The target is a carrier domain-containing protein from Paenibacillus.

Target sequence: MNTQINAQAITDSVTRIVNQHLQSSTEIKQTDSLKERGMDSIVCMRIIVELENEFNIEIEDEDLLIENYENINTITELMSRLVAKI

Starting nanobody, numbered sequentially rather than by an antibody scheme: QVQLVESGGGLVQAGGSLRLSCAASESISSIYRMGWFRQAPGPEREFVATIFISDGFTYYRNSVKGRFTISRDNAKNTVYLQMNNMKPEDTAVYYCAASKSPDIVLGDDYEYWGQGTQVTVSS

Every structure and binding effect described here is computed rather than measured.

Following F52L+F57L+Y59R, predicted binding to the target is reduced. In the starting design, these CDR2 aromatics cover the target's helical residues I42, M45 and V49, and binder Y59 hydrogen-bonds to target E52. The mutant cannot be placed reliably, so its contacts are unknown, but leucines may cover this hydrophobic surface less well than rings do.

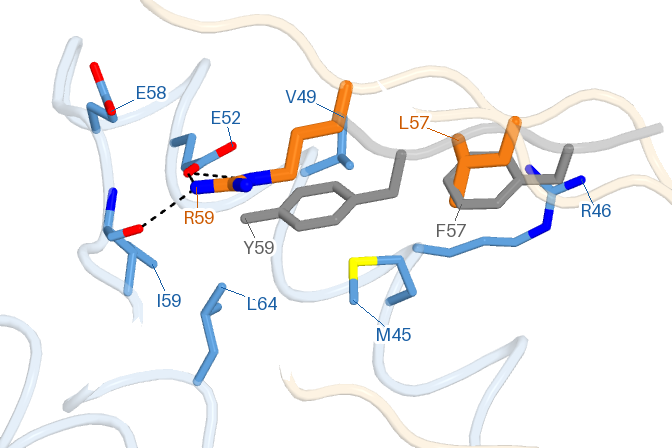
Y59R and F57L near target M45, R46, V49 and E52, with old side chains in gray, new ones in orange and target residues in blue. Here and below, any dashes link polar atoms that lie close in one sampled model; the text goes by what most predictions agree on, which may be fewer bonds.

The binder is altered by F57L+Y59W+P102V, and its modelled grip loosens. Binder P102, in CDR3, forms a backbone hydrogen bond with target S41. Valine could in principle keep that bond, but it lacks proline's rigidity. With no dependable pose, this cannot be separated from the changes to the CDR2 rings.

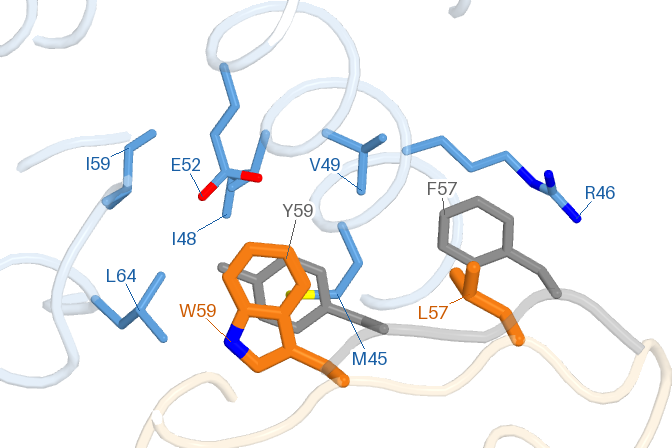
Y59W and F57L beside target M45, R46, V49 and E52.

If I had to sum up the prediction for F52Y+F57Y+Y59F, it would be much worse. The edits look mild, adding hydroxyls to the rings against target I42 and M45 and removing the one that bonds to target E52. Burying a hydroxyl without a partner can be costly, though the mutant's placement is too uncertain to confirm that here.

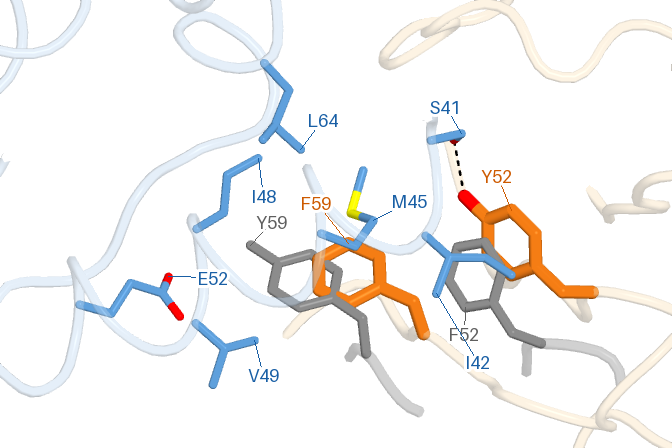
Y59F and F52Y with target S41, I42, M45 and E52.

The R33Y+F52M+Y59H mutant probably binds far worse, according to the computation. It replaces the arginine that hydrogen-bonds to target S41, along with two rings resting on target M45. No trustworthy complex emerges to show which change matters.

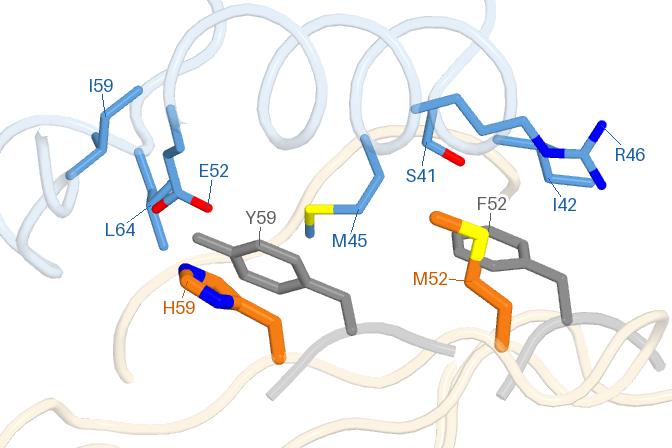
Y59H and F52M near target S41, I42, M45 and E52.

For F52K+F57Y+L106V, predicted affinity falls steeply relative to the working design, which is still the starting nanobody. Binder L106 sits among target C44, M45, I48, L64 and Y69. The new contacts are unresolved, but valine has less reach, and lysine at binder position 52 would bring charge to a largely nonpolar patch.

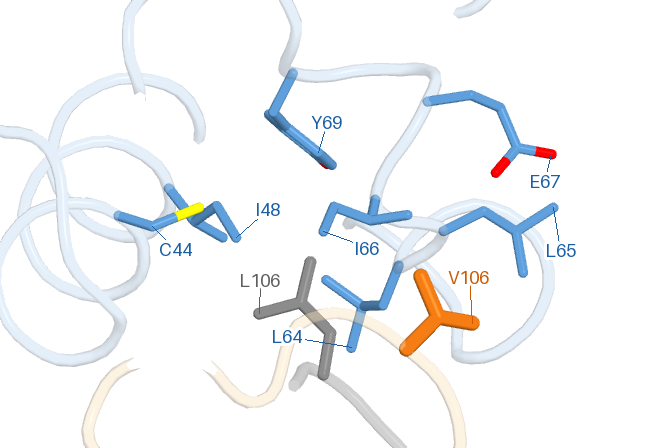
L106V laid onto the earlier design's pose, among target C44, I48, L64 and Y69.

Following Y59S+I104M, computed binding is greatly reduced. Binder I104 lies against target M39, D40, C44 and I66, and the model cannot say where methionine would settle. Serine is probably too short to replace either the packing of binder Y59 or its bond to target E52.

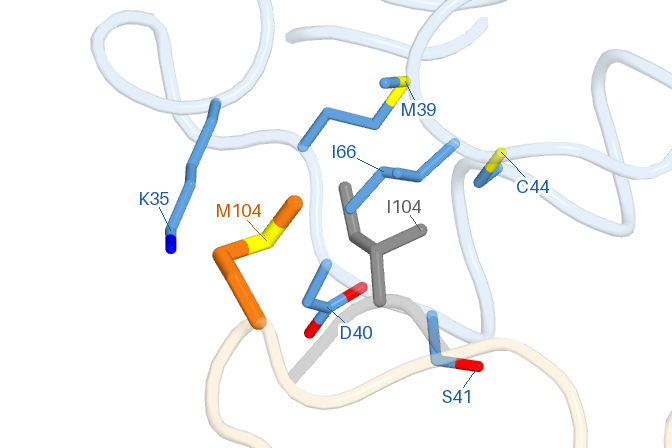
I104M laid onto the earlier design's pose, near target M39, D40, C44 and I66.

The binder is altered by Y32A+D55S+L106T, and its predicted grip becomes much looser. Binder Y32 hydrogen-bonds to target D40 and the I42 backbone, while binder D55 forms a salt bridge with target R46. The mutant has no clear pose, but it presumably gives up these interactions and some of the leucine's hydrophobic contact.

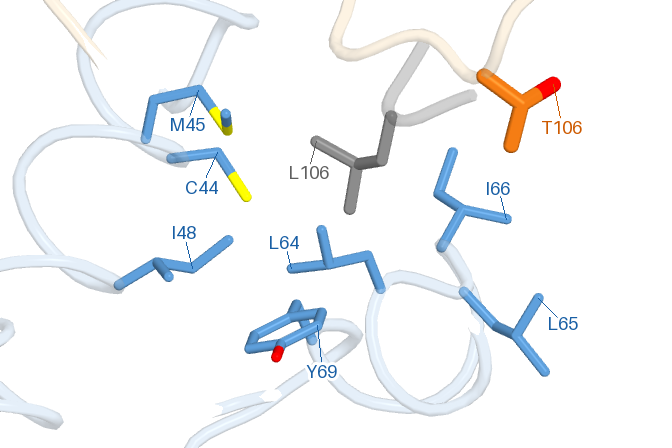
L106T laid onto the earlier design's pose, among target C44, M45, L64 and Y69.

In brief, the computed verdict on I53M+D103Y+V105L is far better. Binder D103 and V105 only graze target S41. In their place, Y103 lies against target K35 and D40, and L105 reaches target S41, C44, L64, I66 and Y69. Binder position 53 makes no lasting contact before or after. Nearby, binder G107 gains a backbone hydrogen bond with target L64, binder P102 bonds further to target S41, and binder D108 meets target L65. Some packing by binder Y32 and Y59 is lost, as is the salt bridge from binder K65 to target E52.

The longer leucine plausibly seats CDR3 better in a hydrophobic hollow, though no edit is tested alone. All three are carried forward into the working design.

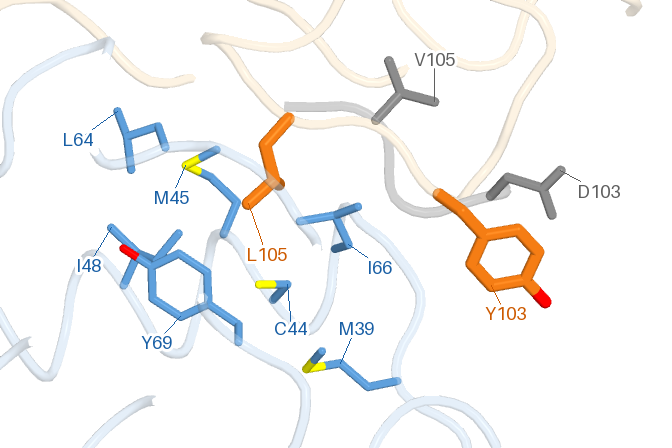
V105L and D103Y with target M39, C44, L64, I66 and Y69.

The Y32N+Y59G+L106I mutant is expected to bind far worse than this new working design. Glycine removes the ring covering target M45, V49 and E52, asparagine may not reach target D40, and isoleucine changes the shape offered to target M45 and L64. These remain inferences, since the binding mode is uncertain.

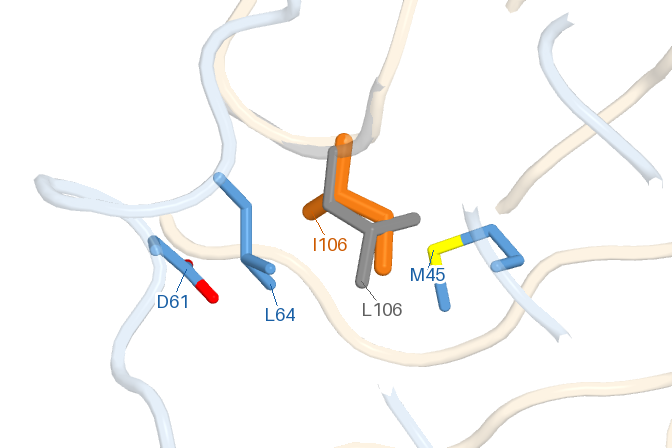
L106I beside target M45, D61 and L64.

For F52S+S101Y+P102Y, modelled affinity drops sharply. Binder S101 only skims target S41, whereas binder P102 holds it through backbone hydrogen bonds. No reliable structure results, but bulky tyrosines could disturb this stretch of loop while serine leaves target I42 and M45 less covered.

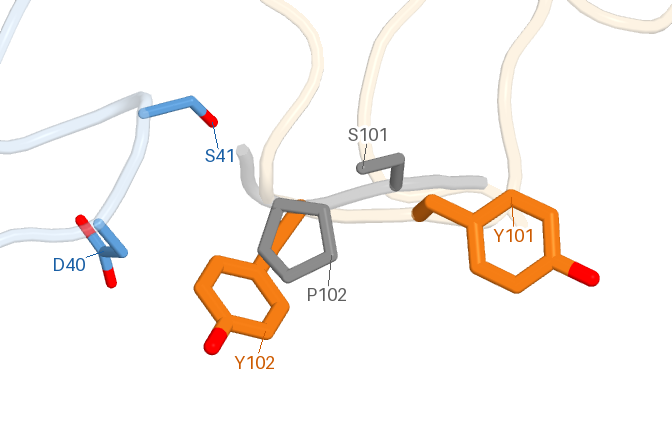
P102Y and S101Y next to target D40 and S41.

Following F52S+L106Y, predicted binding is strongly reduced. The ring at binder position 52 is removed again, and a larger, more polar residue replaces the leucine against target M45 and L64. Either could be responsible, and the mutant cannot be positioned well enough to decide.

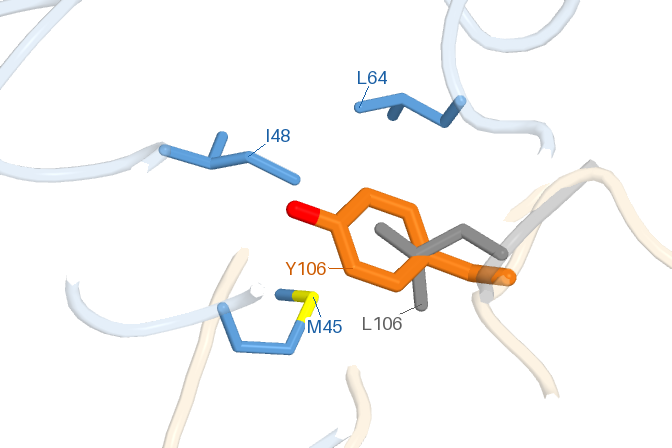
L106Y near target M45, I48 and L64.

The binder is altered by R33Q+Y103D+D108E, and its computed grip stays about as it was. Binder position 33 remains marginal, and binder E108 keeps the contact with target L65 and the hydrogen bond to the target's I66 backbone. Binder D103 trades the tyrosine's packing for a salt bridge with target K35, which may compensate. This suggests that the earlier gain does not rest on Y103 alone. The working design is unchanged.

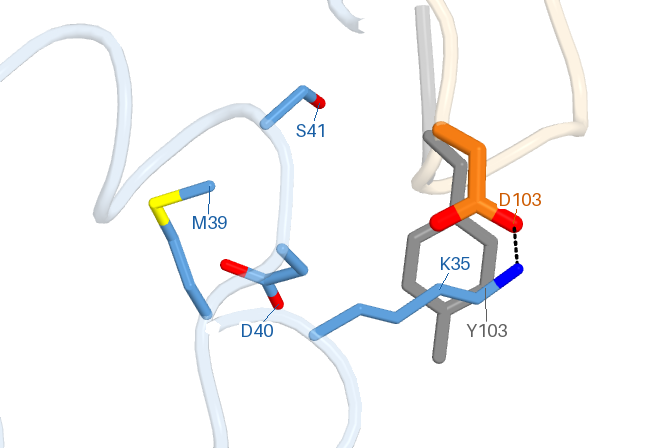
Y103D with target K35, M39, D40 and S41.

Summed up, the prediction for Y32I+Y103S is far worse. Binder I32 loses the hydrogen bond to target D40 and finds no stable contact, while binder S103 merely brushes target K35 and S41. Binder L105 also loses its hold on target S41 and Y69, and binder F47 its backbone bond to target D61. Weakening the contacts around target D40 thus seems to unsettle other parts of the interface.

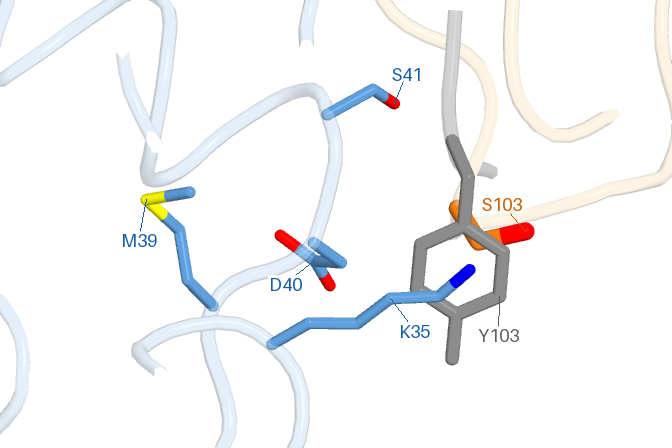
Y103S near target K35, D40 and S41.

The D55E+F57Y+Y59R mutant probably binds much more weakly, as modelled. Binder D55 and F57 both engage target R46, by charge and by packing respectively. Glutamate keeps the charge but alters the reach, and arginine removes the ring at binder position 59. Without a credible pose, the cause stays open.

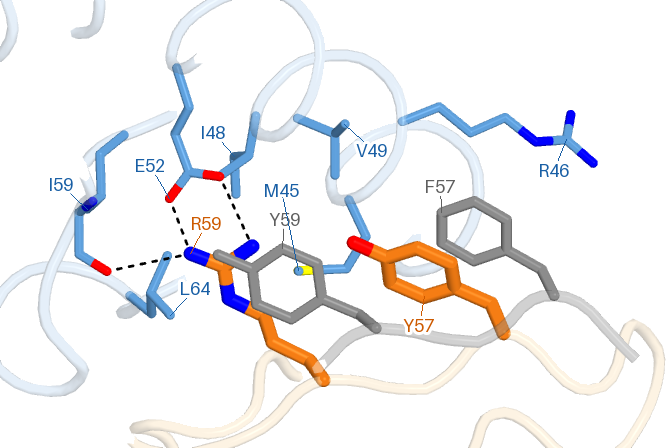
Y59R and F57Y beside target M45, R46, V49 and E52.

For S101G+Y103I+I104Y, predicted affinity falls far below that of the working design. Binder S101 and I104 now make only glancing contact with target S41, so the clearest interaction at risk is that of binder Y103 with target K35 and D40. Added flexibility and bulk might also reshape CDR3, but the new arrangement is undetermined.

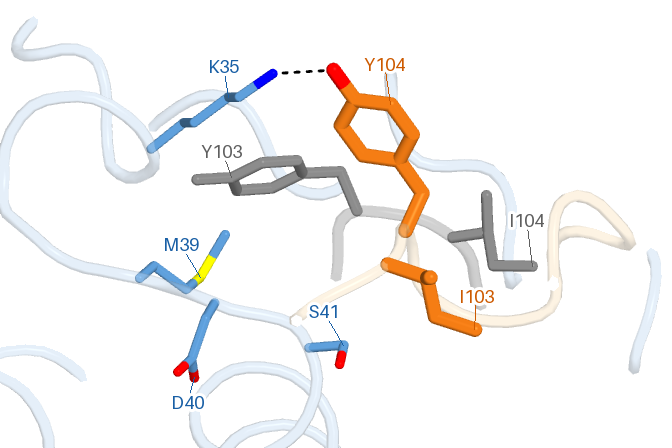
Y103I and I104Y near target K35, M39, D40 and S41.

Following Y59F+P102N+Y103E, computed binding is greatly diminished. Binder F59 still covers target M45 and V49 but cannot hydrogen-bond to target E52. Binder N102 keeps a backbone bond to target S41, binder E103 and K65 form salt bridges with target K35 and E52, and binder I104 regains target M39 and D40. However, binder L105 loses target S41, C44 and L64. The new interactions apparently cannot repay the missing hydroxyl and the poorer seating of the leucine.

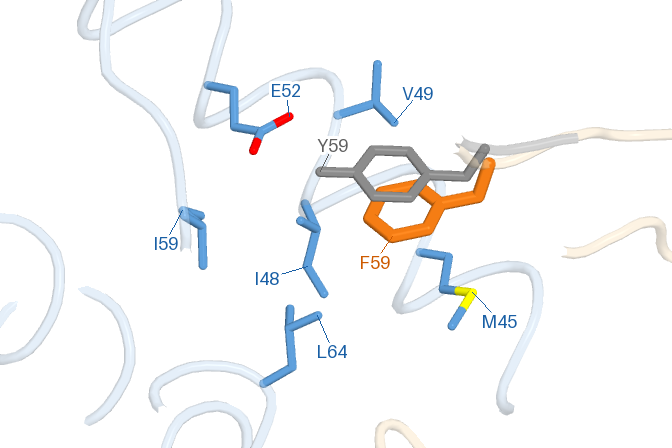
Y59F with target M45, I48, V49 and E52.

The binder is altered by S54I+Y59R, and its predicted grip slackens greatly. Binder position 54 hardly meets target I42 in either form. Binder R59 makes a salt bridge with target E52 and a hydrogen bond to the target's I59 backbone, but gives up packing against target V49 and E52. A ring may be worth more here than a charge pair, which must shed water to form, although S54I could contribute too.

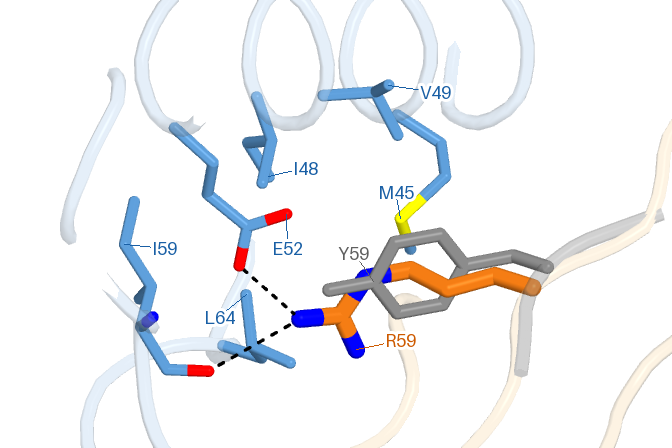
Y59R among target M45, V49, E52 and I59.

In a word, the prediction for Y32W+R33Q is better. Where binder Y32 hydrogen-bonds to target D40, W32 rests against target D40 and I42 and hydrogen-bonds to target S41. Binder position 33 stays peripheral, and binder F57 loses touch with target I42. The indole, a broad surface with its own hydrogen-bond donor, is the likelier source of the gain, though it is not isolated. Both edits join the working design.

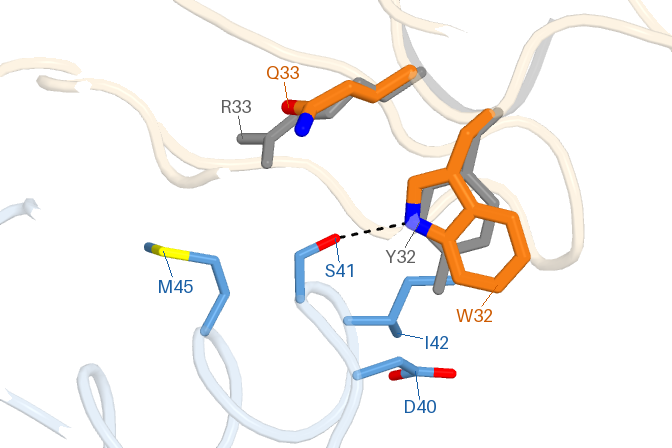
Y32W and R33Q beside target D40, S41, I42 and M45.

The Y59R+L105M+D108N mutant is expected to bind worse. Binder R59 again pairs with target E52, this time keeping contact with target V49, so losing that contact cannot be the whole trouble with arginine. Binder M105 occupies much the same hollow as leucine. Binder N108 loses the hydrogen bond to the target's I66 backbone, and binder R61 its salt bridge with target D61, which together may explain part of the decline. These edits are not kept.

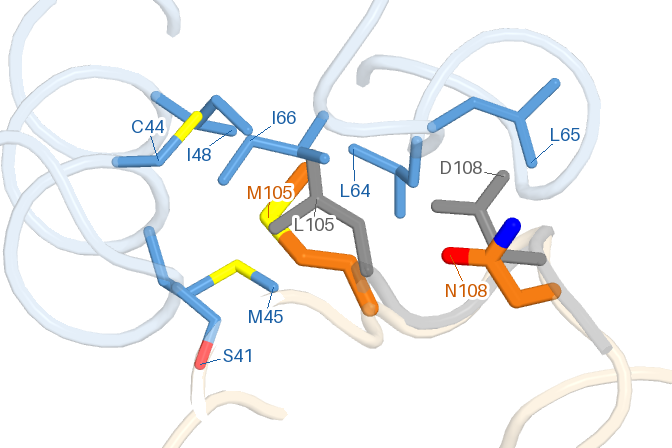
L105M and D108N with target C44, L64, L65 and I66.

The best design overall carries Y32W+R33Q+I53M+D103Y+V105L. It is predicted to bind far better than the starting nanobody, and its interface is modelled with confidence.

Final sequence: QVQLVESGGGLVQAGGSLRLSCAASESISSIWQMGWFRQAPGPEREFVATIFMSDGFTYYRNSVKGRFTISRDNAKNTVYLQMNNMKPEDTAVYYCAASKSPYILLGDDYEYWGQGTQVTVSS

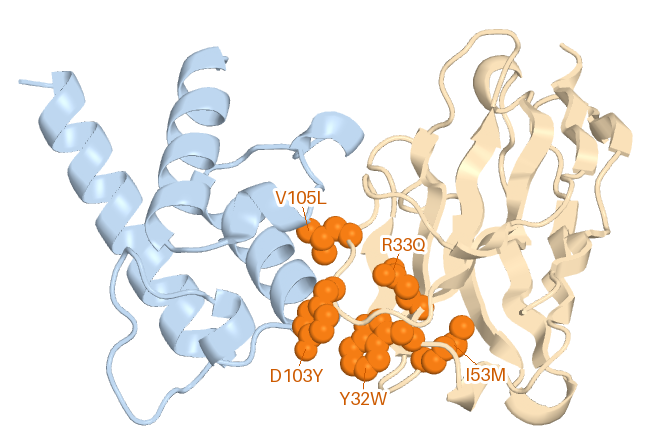
The whole final complex, with the target in pale blue, the binder in pale orange and side chains that differ from the start as orange spheres.

The predictions favor a binder that covers the target's hydrophobic helix face and the adjoining hollow, with polar contacts around them. In CDR2, that means aromatic F52, F57 and Y59 around target M45, with the tyrosine hydroxyl reaching target E52, and an acidic D55 opposite target R46. In CDR1, they favor a large aromatic able to hydrogen-bond, W32, beside target D40, S41 and I42. The binder's framework helps too, with F47 and R61 engaging target D61, and N62 engaging target E58.

In CDR3, the favored arrangement puts L105 among target C44, L64, I66 and Y69, with L106 alongside. The backbones of binder P102 and G107 bond to target S41 and L64, and an acidic residue at binder position 108 bonds to the target's I66 backbone. Binder position 103 appears to accept tyrosine or aspartate against target K35.

The predictions argue against shrinking the binder's aromatics, placing charge on its hydrophobic CDR2 face, and trading packing for salt bridges. Every mutant that replaces binder F52, F57, Y59, P102 or L106 fares worse, but always in company with other edits, so the case for keeping them is stronger as a group than for any one alone.